Editing a nanobody against a VOC family protein

Target, a VOC family protein (possibly one domain of it): MKAKVKQIECVYIPITNPYESADWYQRNLGLELINPVTEDQVQLRIGDNQAIFLIKTKEKTTLNYIEVGGTEMSALTLEVTNIEEIYYNMKTNGVRIEGINETDGCGDFFEVFDPDGNKISIWGGWK

Starting nanobody, numbered sequentially rather than by an antibody scheme: QVQLVETGGGLVQAGGSLRLSCAASGNIAGITRMGWFRQAPGKQRELVAAITSGGTTKYADSVKGRFTISRDNTKGSVYLQMNSLKPEDTAVYYCAALLFFSSNRPKNYWGRGTQVTVSS

Predicted structure:
């Protein structure tokens, strides 16, 4: 059998304040900690066997980049349940939100920025 | 550019069965999900069943236990076996395919639809 990649195991996101970011990701995305927050990182569970790690950096930076056509790309897209409730809660919490809601089958979609400005796409999936 | 063609619709009595087929052609390598939506007159289009390229399935609550989605890994085809059909299943059924996000946004391709009519 040919050797191959099986899955994305985890994603690393640069942050400046682990405690602030842990609170943000838990409150706004409903993610749960794998381990207690430390001075240097946050470990968040995704589904059964994947994770998002928030890693403290020496200087503020983000995963955002500009692709050749000029669009600012997000590092990842998270499929979520009950996207309308997540959107409402984020808006009430003052989260910076961009993008548009989709209609008729493609699924609702919007983009958010975490406390350090990392751009994250949120997708409700097909409905 | 992906083309989707549905077949298998028709008229059936309540309690009966139908099998819908969807053939995908064109640049199909990037398809991450395929599935079936339906739209009854005066209603919004709704998801019926979906299957990922890895084989994970999802069903609307109204069809669980009665409908089964499957795919042919080699042909880019997806199927919907519909059993125990009810009059409320009457709708135009559309095949859909989701491709990779190329500009931060999901993009669906749609077939033309096939009519399913369930008489009592």
């Amino acid at each position: 059998m040919k050797a191959k990649v099986k899955q994305i195991e985890c994603v690393y996101i640069p942050i400046t304040n682990p405690y602030e970011s842990a609170d943000w990701y838990q409150r706004n995305l409903g993610l749960e900690l794998i381990n207690p927050v430390t001075e240097d990182q946050v470990q968040l569970r995704i589904g059964d066997n994947q994770a998002i790690f928030l890693i403290k950096t020496k200087e503020k930076t983000t995963l955002n980049y500009i692709e050749v056509g000029g669009t600012e790309m997000s590092a990842l897209t998270l499929e979520v349940t009950n996207i309308e409730e997540i959107y409402y809660n984020m808006k009430t919490n003052g989260v910076r939100i961009e993008g548009i809601n989709e209609t008729d089958g493609c699924g609702d979609f919007f983009e958010v920025f975490d406390p350090d400005g990392n751009k994250i796409s949120i997708w409700g999936g097909w409905k | 550019q992906v083309q989707l063609v549905e077949t298998g619709g028709g008229l059936v009595q309540a309690g009966g069965s139908l099998r819908l087929s969807c053939a995908a052609s064109g640049n199909i390598a990037g398809i991450t999900r395929m599935g079936w939506f339906r739209q009854a007159p005066g209603k919004q289009r709704e998801l019926v069943a979906a299957i990922t390229s890895g084989g994970t399935t999802k069903y609307a609550d109204s069809v669980k236990g009665r409908f089964t989605i499957s795919r042919d890994n080699t042909k880019g085809s997806v199927y919907l076996q519909m059993n125990s059909l009810k009059p409320e299943d009457t709708a135009v059924y559309y095949c859909a395919a989701l491709l990779f996000f190329s500009s931060n946004r999901p993009k669906n391709y749609w077939g033309r639809g096939t009519q399913v009519t369930v008489s009592s």

All structures here are computed, and each change in binding is a prediction, not a measurement.

Step 1. R33Y + P106M. The binder's Arg33, in CDR1, forms a salt bridge with target Glu79 and lies against Trp123 and Trp126, while Pro106, in CDR3, nestles among target Cys106, Phe109 and Trp123. Predicted affinity falls sharply from the starting design. The variant has no reliable placement on the target, so its contacts cannot be read. Tyrosine gives up the positive charge, and methionine gives up a ring that restrains the loop, and either loss could be responsible.

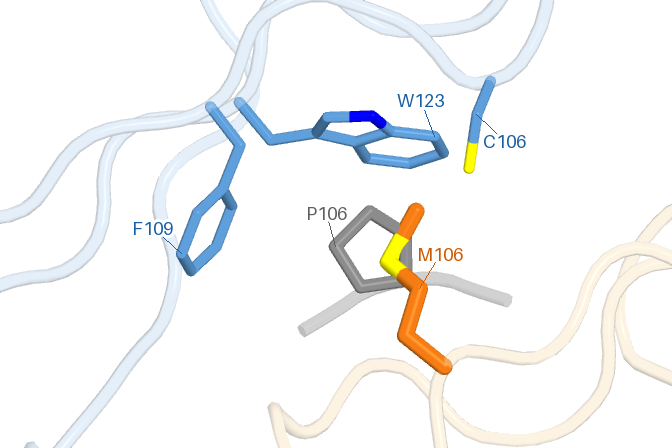
P106M near target Cys106, Phe109 and Trp123, with the variant laid onto the earlier pose and the old side chain in gray, the new one in orange and target residues in blue. Here and below, any dashes link polar atoms that lie close in one sampled model; the text follows the consensus of the predictions, so the two can differ.

Step 2. G35L + R105Y + P106A. Gly35 in CDR1 only grazes target Trp126. In CDR3, Arg105 rests on target Phe109, and Pro106 sits in its hydrophobic patch. This variant comes out far behind the start in the prediction, with no dependable binding mode. Leucine may crowd Trp126, and alanine offers less surface and rigidity than proline, but the three edits cannot be separated.

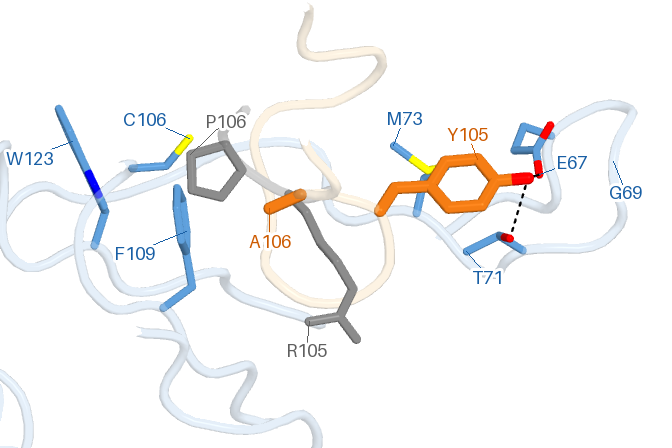
R105Y + P106A, shown with target residues including Met73, Cys106, Phe109 and Trp123.

Step 3. A96L + P106Y. Ala96, at the base of CDR3, touches target Trp126, and Pro106 meets Cys106, Phe109 and Trp123. Computed binding goes down steeply, and the position of the nanobody becomes uncertain. Both edits put a large side chain where a compact one already reaches the target, so crowding is plausible.

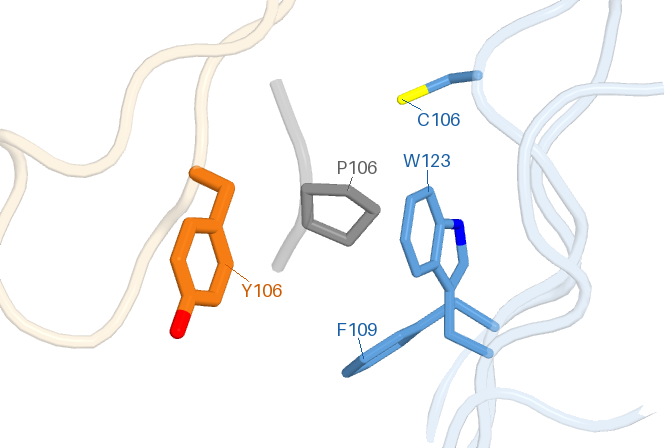
P106Y beside target Cys106, Phe109 and Trp123, with the variant overlaid on the earlier pose.

Step 4. T56D + S102R. Neither Thr56 in CDR2 nor Ser102 in CDR3 has a lasting contact with the target. The pair outperforms the starting design in silico, and this becomes the best design so far. Arg102 now reaches target Glu67, lying against it and forming a salt bridge, while Asp56 stays out of contact. A long, positive side chain suits this acidic spot and is the likelier source of the gain, though it is not tested alone.

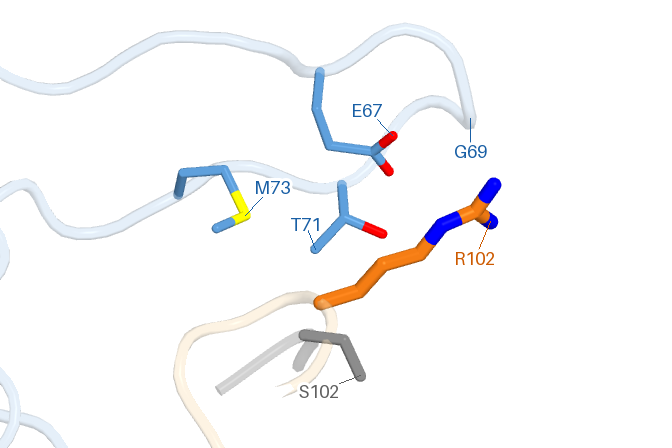
S102R with target Glu67, Gly69, Thr71 and Met73, with the old binder laid onto the new pose.

Step 5. N104G + N108T. In CDR3, Asn104 hydrogen bonds with target Ser74, including its backbone. Asn108 hydrogen bonds with Trp126 and the Gly105 backbone and rests against Cys106 and Trp126. The variant scores about level with the best design so far, and neither edit is kept. Gly104 merely brushes target Met73, Thr77 and Phe109, while Thr108 retains the hydrogen bond and packing with Trp126. Target Cys106 loses the binder's Pro106 but picks up Phe37 and Trp110, and binder Leu47 gains a backbone hydrogen bond with target Lys127. The gains and losses may simply cancel.

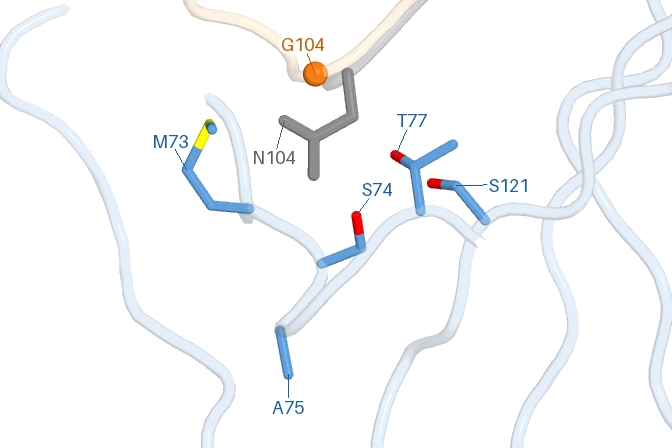
N104G near target Met73, Ser74, Ala75, Thr77 and Ser121.

Step 6. M34V + P106I. Met34 in CDR1 has only a glancing contact with target Trp126, whereas Pro106 fits against Cys106, Phe109 and Trp123. The result underperforms the best design so far by a wide margin in silico, and no trustworthy complex emerges. Isoleucine is hydrophobic too, so proline's shape may matter more than its greasiness. However, position 34 usually points into the nanobody's core, and valine could be doing harm there.

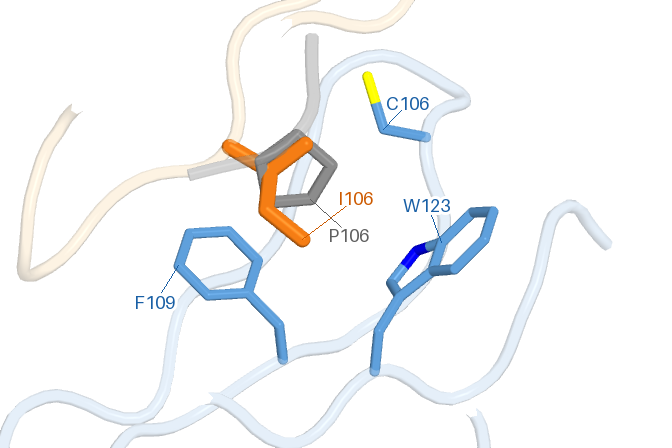
P106I with target Cys106, Phe109 and Trp123.

Step 7. K58E + F100W + N104G. Lys58 in CDR2 is by now only in faint contact with target Trp126. Phe100 in CDR3 lies against Thr77 and Trp123, and Asn104 hydrogen bonds with Ser74. Predicted affinity rises, and all three edits are carried forward. Trp100 covers the same target residues with a larger ring, Gly104 skims Met73 and Phe109, and Glu58 makes no consistent contact. Elsewhere, binder Arg45 forms a salt bridge with target Asp104, Leu47 bonds backbone to backbone with Lys127, and Arg105 meets Gly99, while Pro106 slips off Trp123. The broader aromatic surface may help, but the credit belongs to the set. Together with step 5, this suggests the Ser74 hydrogen bonds are dispensable.

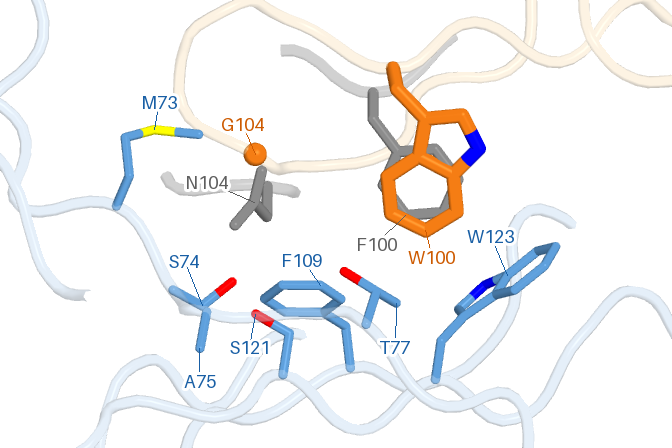
F100W + N104G among target residues including Met73, Ser74, Thr77, Phe109 and Trp123.

Step 8. A96L + N108D. Ala96 sits against target Trp126, and Asn108 hydrogen bonds with that residue and the Gly105 backbone while also touching Cys106. The prediction puts this variant far behind the best design so far and gives it no settled orientation. Aspartate cannot donate a hydrogen bond as the amide does, and it brings negative charge toward target Asp104. Leu96 also featured in the large drop at step 3, so crowding alone might be enough.

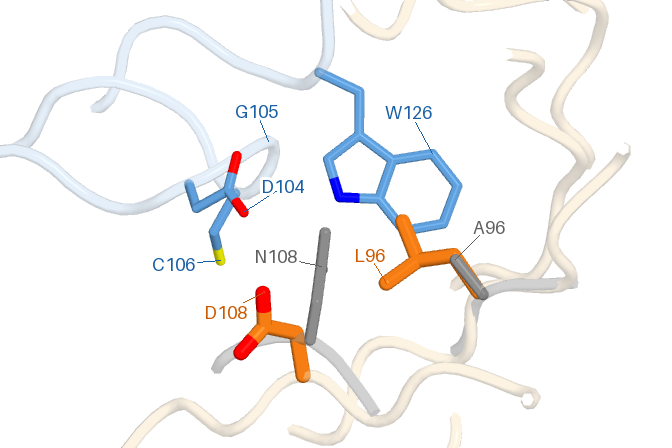
A96L + N108D near target Asp104, Gly105, Cys106 and Trp126, with the variant superimposed on the earlier pose.

Step 9. G35L + S103A. Gly35 is at the edge of contact with target Trp126, and Ser103 in CDR3 lightly brushes Thr71 and Met73. Computed binding drops a long way, leaving no credible docked arrangement. Serine to alanine is a small change at a marginal contact, so suspicion falls on Leu35, shared with step 2. The absence of a side chain here may be what leaves room for Trp126.

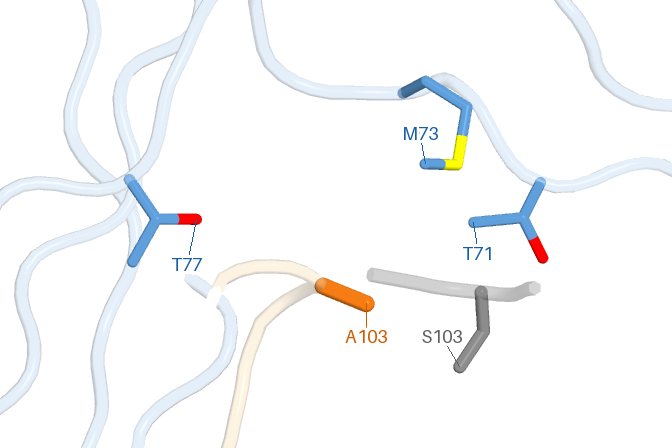
S103A by target Thr71, Met73 and Thr77, with the variant placed on the earlier pose.

Step 10. R33E + K107V. Arg33 pairs with target Glu79 and lines Trp123 and Trp126, while Lys107 in CDR3 hardly reaches target Cys106. The variant scores far below the best design so far, and its placement is unreliable. Glutamate would face Glu79 with the same charge, which probably turns attraction into repulsion. Valine could also alter the shape of the loop.

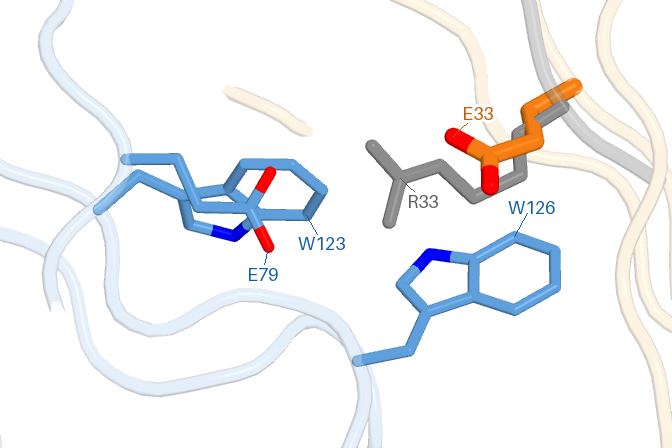
R33E with target Glu79, Trp123 and Trp126.

Step 11. A50I + N108Y. Ala50 in CDR2 and Asn108 both contact target Trp126, and the asparagine also meets Gly105 and Cys106. Predicted affinity falls heavily, with no convincing fit to the target. Both replacements are much bulkier, so they may take up the space Trp126 needs. The smaller threonine at 108 was accommodated in step 5.

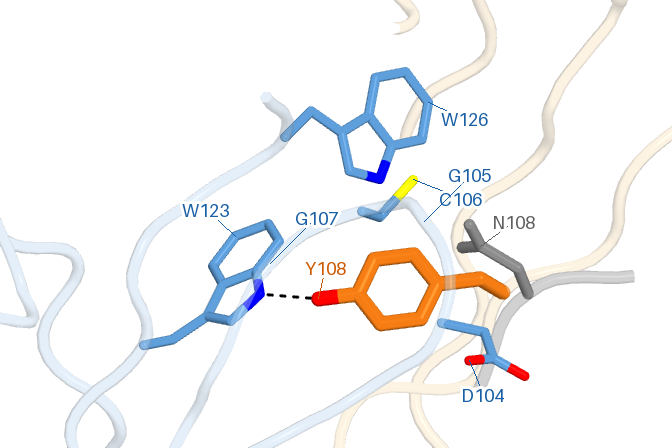
N108Y amid target Asp104, Gly105, Cys106, Gly107, Trp123 and Trp126.

Step 12. R102K + G104V. Arg102 has its salt bridge with target Glu67 and leans on both Glu67 and Val68, while Gly104 just skims Met73 and Phe109. This pair underperforms in silico and is set aside. Lys102 scarcely reaches Glu67. Val104 settles against Met73 and binder Trp100 gains target Phe109, but the Leu47 backbone bond with target Lys127 disappears, as does a salt bridge from Arg105 to target Glu111. Positive charge alone may not suffice at 102, since lysine lacks arginine's reach and broad hydrogen-bonding head. Alternatively, valine may shift the loop and disturb both salt bridges.

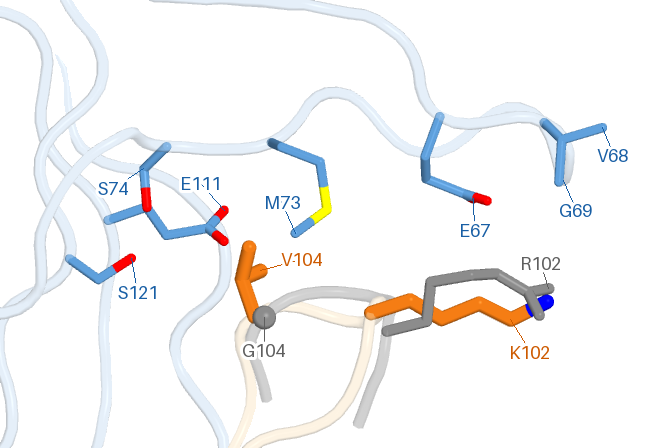
R102K + G104V, with target residues including Glu67, Val68, Met73 and Glu111.

Step 13. R33V + K107Y. Arg33 spans target Glu79, Trp123 and Trp126, and Lys107 has just a slight contact with target Cys106. Computed binding goes down sharply, and the model finds no well-defined complex. Valine is too short to replace arginine's packing and cannot pair with Glu79. As in step 10, though, Lys107 changes too and may share the blame.

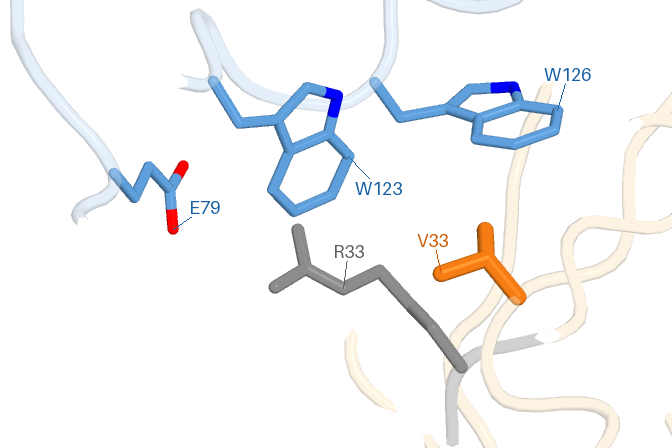
R33V beside target Glu79, Trp123 and Trp126.

Step 14. L98Q + W100Y. In CDR3, Leu98 lies against target Trp123 and Trp126, and Trp100 covers Thr77 and Trp123. The variant comes out behind in the prediction and is not retained. Gln98 still touches both tryptophans, but Tyr100 has no persistent contact. Binder Phe101 moves onto Trp123 and Phe37 onto target Gly105, while Arg102 loses Glu67 and Arg105 loses a hydrogen bond to the target's Gly99 backbone. The loop appears to rearrange, perhaps because these more polar side chains suit the aromatic surface less well.

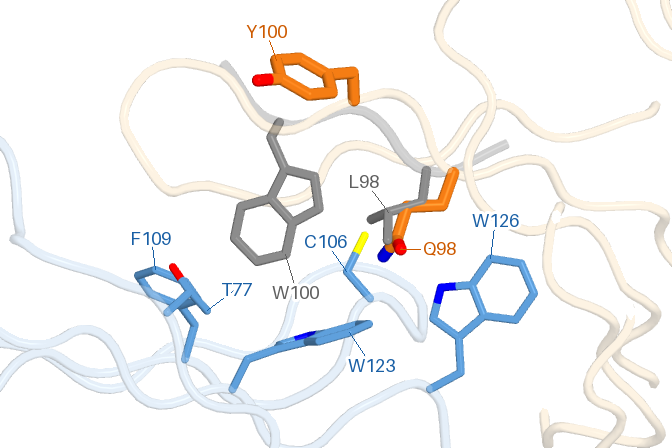
L98Q + W100Y with target Thr77, Cys106, Phe109, Trp123 and Trp126.

Step 15. L99I + F101D. Leu99 and Phe101 are both in CDR3, and neither holds a regular contact with the target. The variant scores above the best design so far and takes its place. Ile99 and Asp101 do not engage the target either, but Pro106 regains target Trp123 and Arg45 loses its salt bridge with target Asp104. These contacts do not clearly explain the gain, which may come indirectly from the loop's conformation.

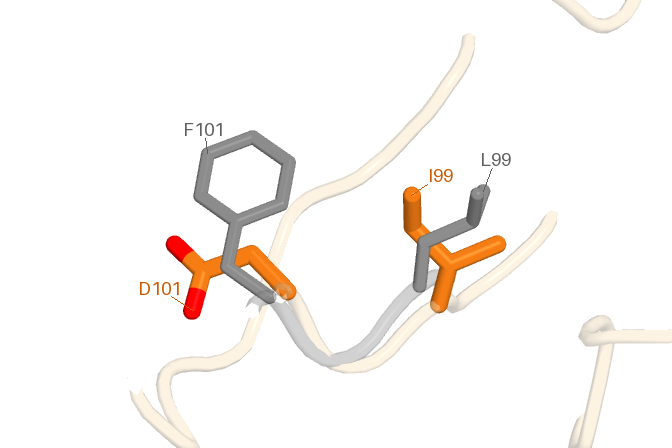
L99I + F101D, with no target residue close enough to be drawn.

Step 16. L98D + P106N. Leu98 contacts target Trp123 and Trp126, and Pro106 contacts Cys106, Phe109 and Trp123. Predicted affinity falls far below that of the best design so far, and the binding mode is unresolved. Burying a charge and a polar amide against these hydrophobic residues would probably be costly, on top of losing proline's hold on the backbone.

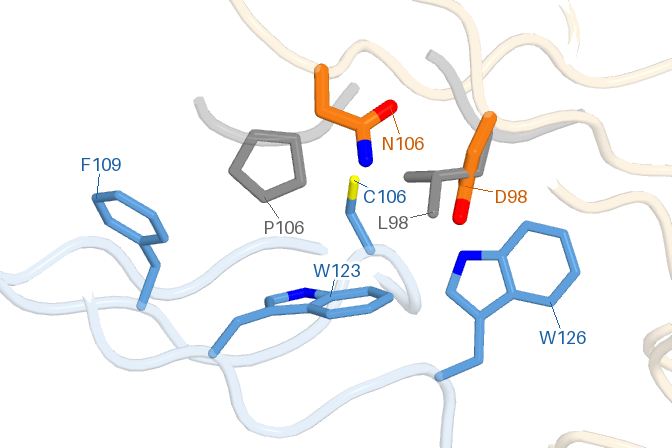
L98D + P106N near target Cys106, Phe109, Trp123 and Trp126, with the variant overlaid on the earlier pose.

Step 17. S103F + P106W. Ser103 makes only light contact with target Thr71 and Met73, and Pro106 occupies the patch formed by Cys106, Phe109 and Trp123. In silico, the pair underperforms badly and cannot be placed with any certainty. The large rings may not fit. Since small, polar and bulky replacements of Pro106 all accompany large drops, its particular shape is the simplest common explanation.

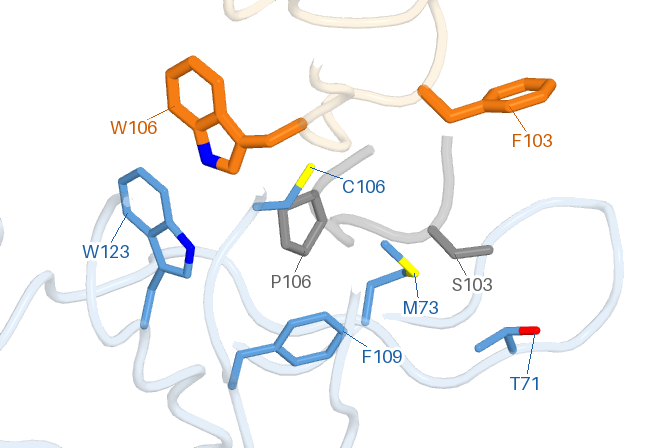
S103F + P106W with target Thr71, Met73, Cys106, Phe109 and Trp123.

Step 18. R33S + R102P. Arg33 forms a salt bridge with target Glu79 and touches Trp123 and Trp126, and Arg102 forms one with Glu67. Computed binding goes down, so the edits are dropped. Ser33 keeps only Trp126, Pro102 just grazes Glu67 and Met73, and the Leu47 backbone bond with target Lys127 is lost. Binder Glu58 is no longer close to the like-charged Glu79, but any relief seems outweighed by the missing salt bridges. The complex is still recognizable, so losing Arg33's charge cannot by itself explain the larger drops in steps 1, 10 and 13.

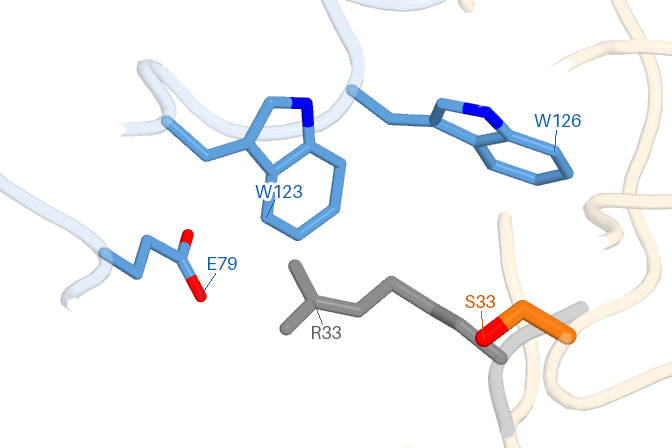
R33S with target Glu79, Trp123 and Trp126.

The best design overall is the one from step 15, carrying T56D + K58E + L99I + F100W + F101D + S102R + N104G. It comes out far ahead of the start in the prediction, although confidence in its modelled interface is only moderate.

Final sequence: QVQLVETGGGLVQAGGSLRLSCAASGNIAGITRMGWFRQAPGKQRELVAAITSGGDTEYADSVKGRFTISRDNTKGSVYLQMNSLKPEDTAVYYCAALIWDRSGRPKNYWGRGTQVTVSS

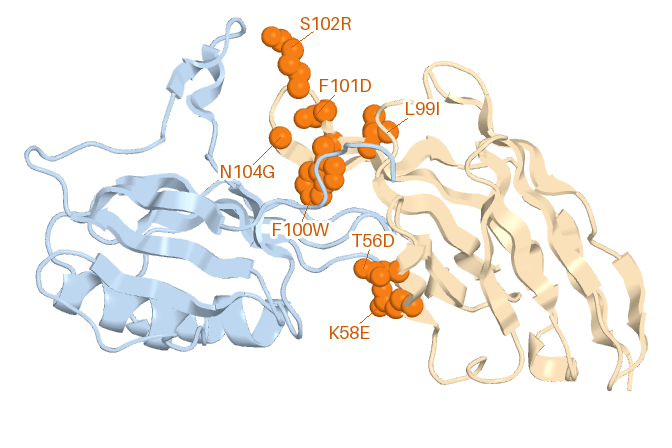
The whole final complex, with the target in pale blue, the binder in pale orange and the side chains that differ from the start as orange spheres.

The predictions favor a binder built around the target's Trp126 and Trp123. Trp126 is enclosed by binder Arg33, Phe37, Leu47, Ala50, Ala96, Leu98 and Asn108, and Leu47 also holds the neighboring Lys127 through its backbone. This site appears to need small residues at 35, 50 and 96, a hydrophobic one at 98, and a compact, neutral hydrogen-bonding side chain at 108. Beside it, the favored arrangement has Pro106 against target Cys106, Phe109 and Trp123, and a large aromatic, Trp100, over Thr77 and Trp123.

Around that core, the predictions favor arginines facing the target's glutamates: Arg33 with Glu79, Arg102 with Glu67, and Arg105 with Glu111. Glycine works at 104, and the acidic residues at 56 and 101 are accepted without contacting the target. Glu58 sits near target Glu79, so its presence does not show that it helps.

The changes to avoid are replacing Pro106, adding bulk around Trp126, putting negative charge at 33, 98 or 108, and giving up the arginine salt bridges. Every edit was made in combination with others, so these preferences are inferences from the overall pattern.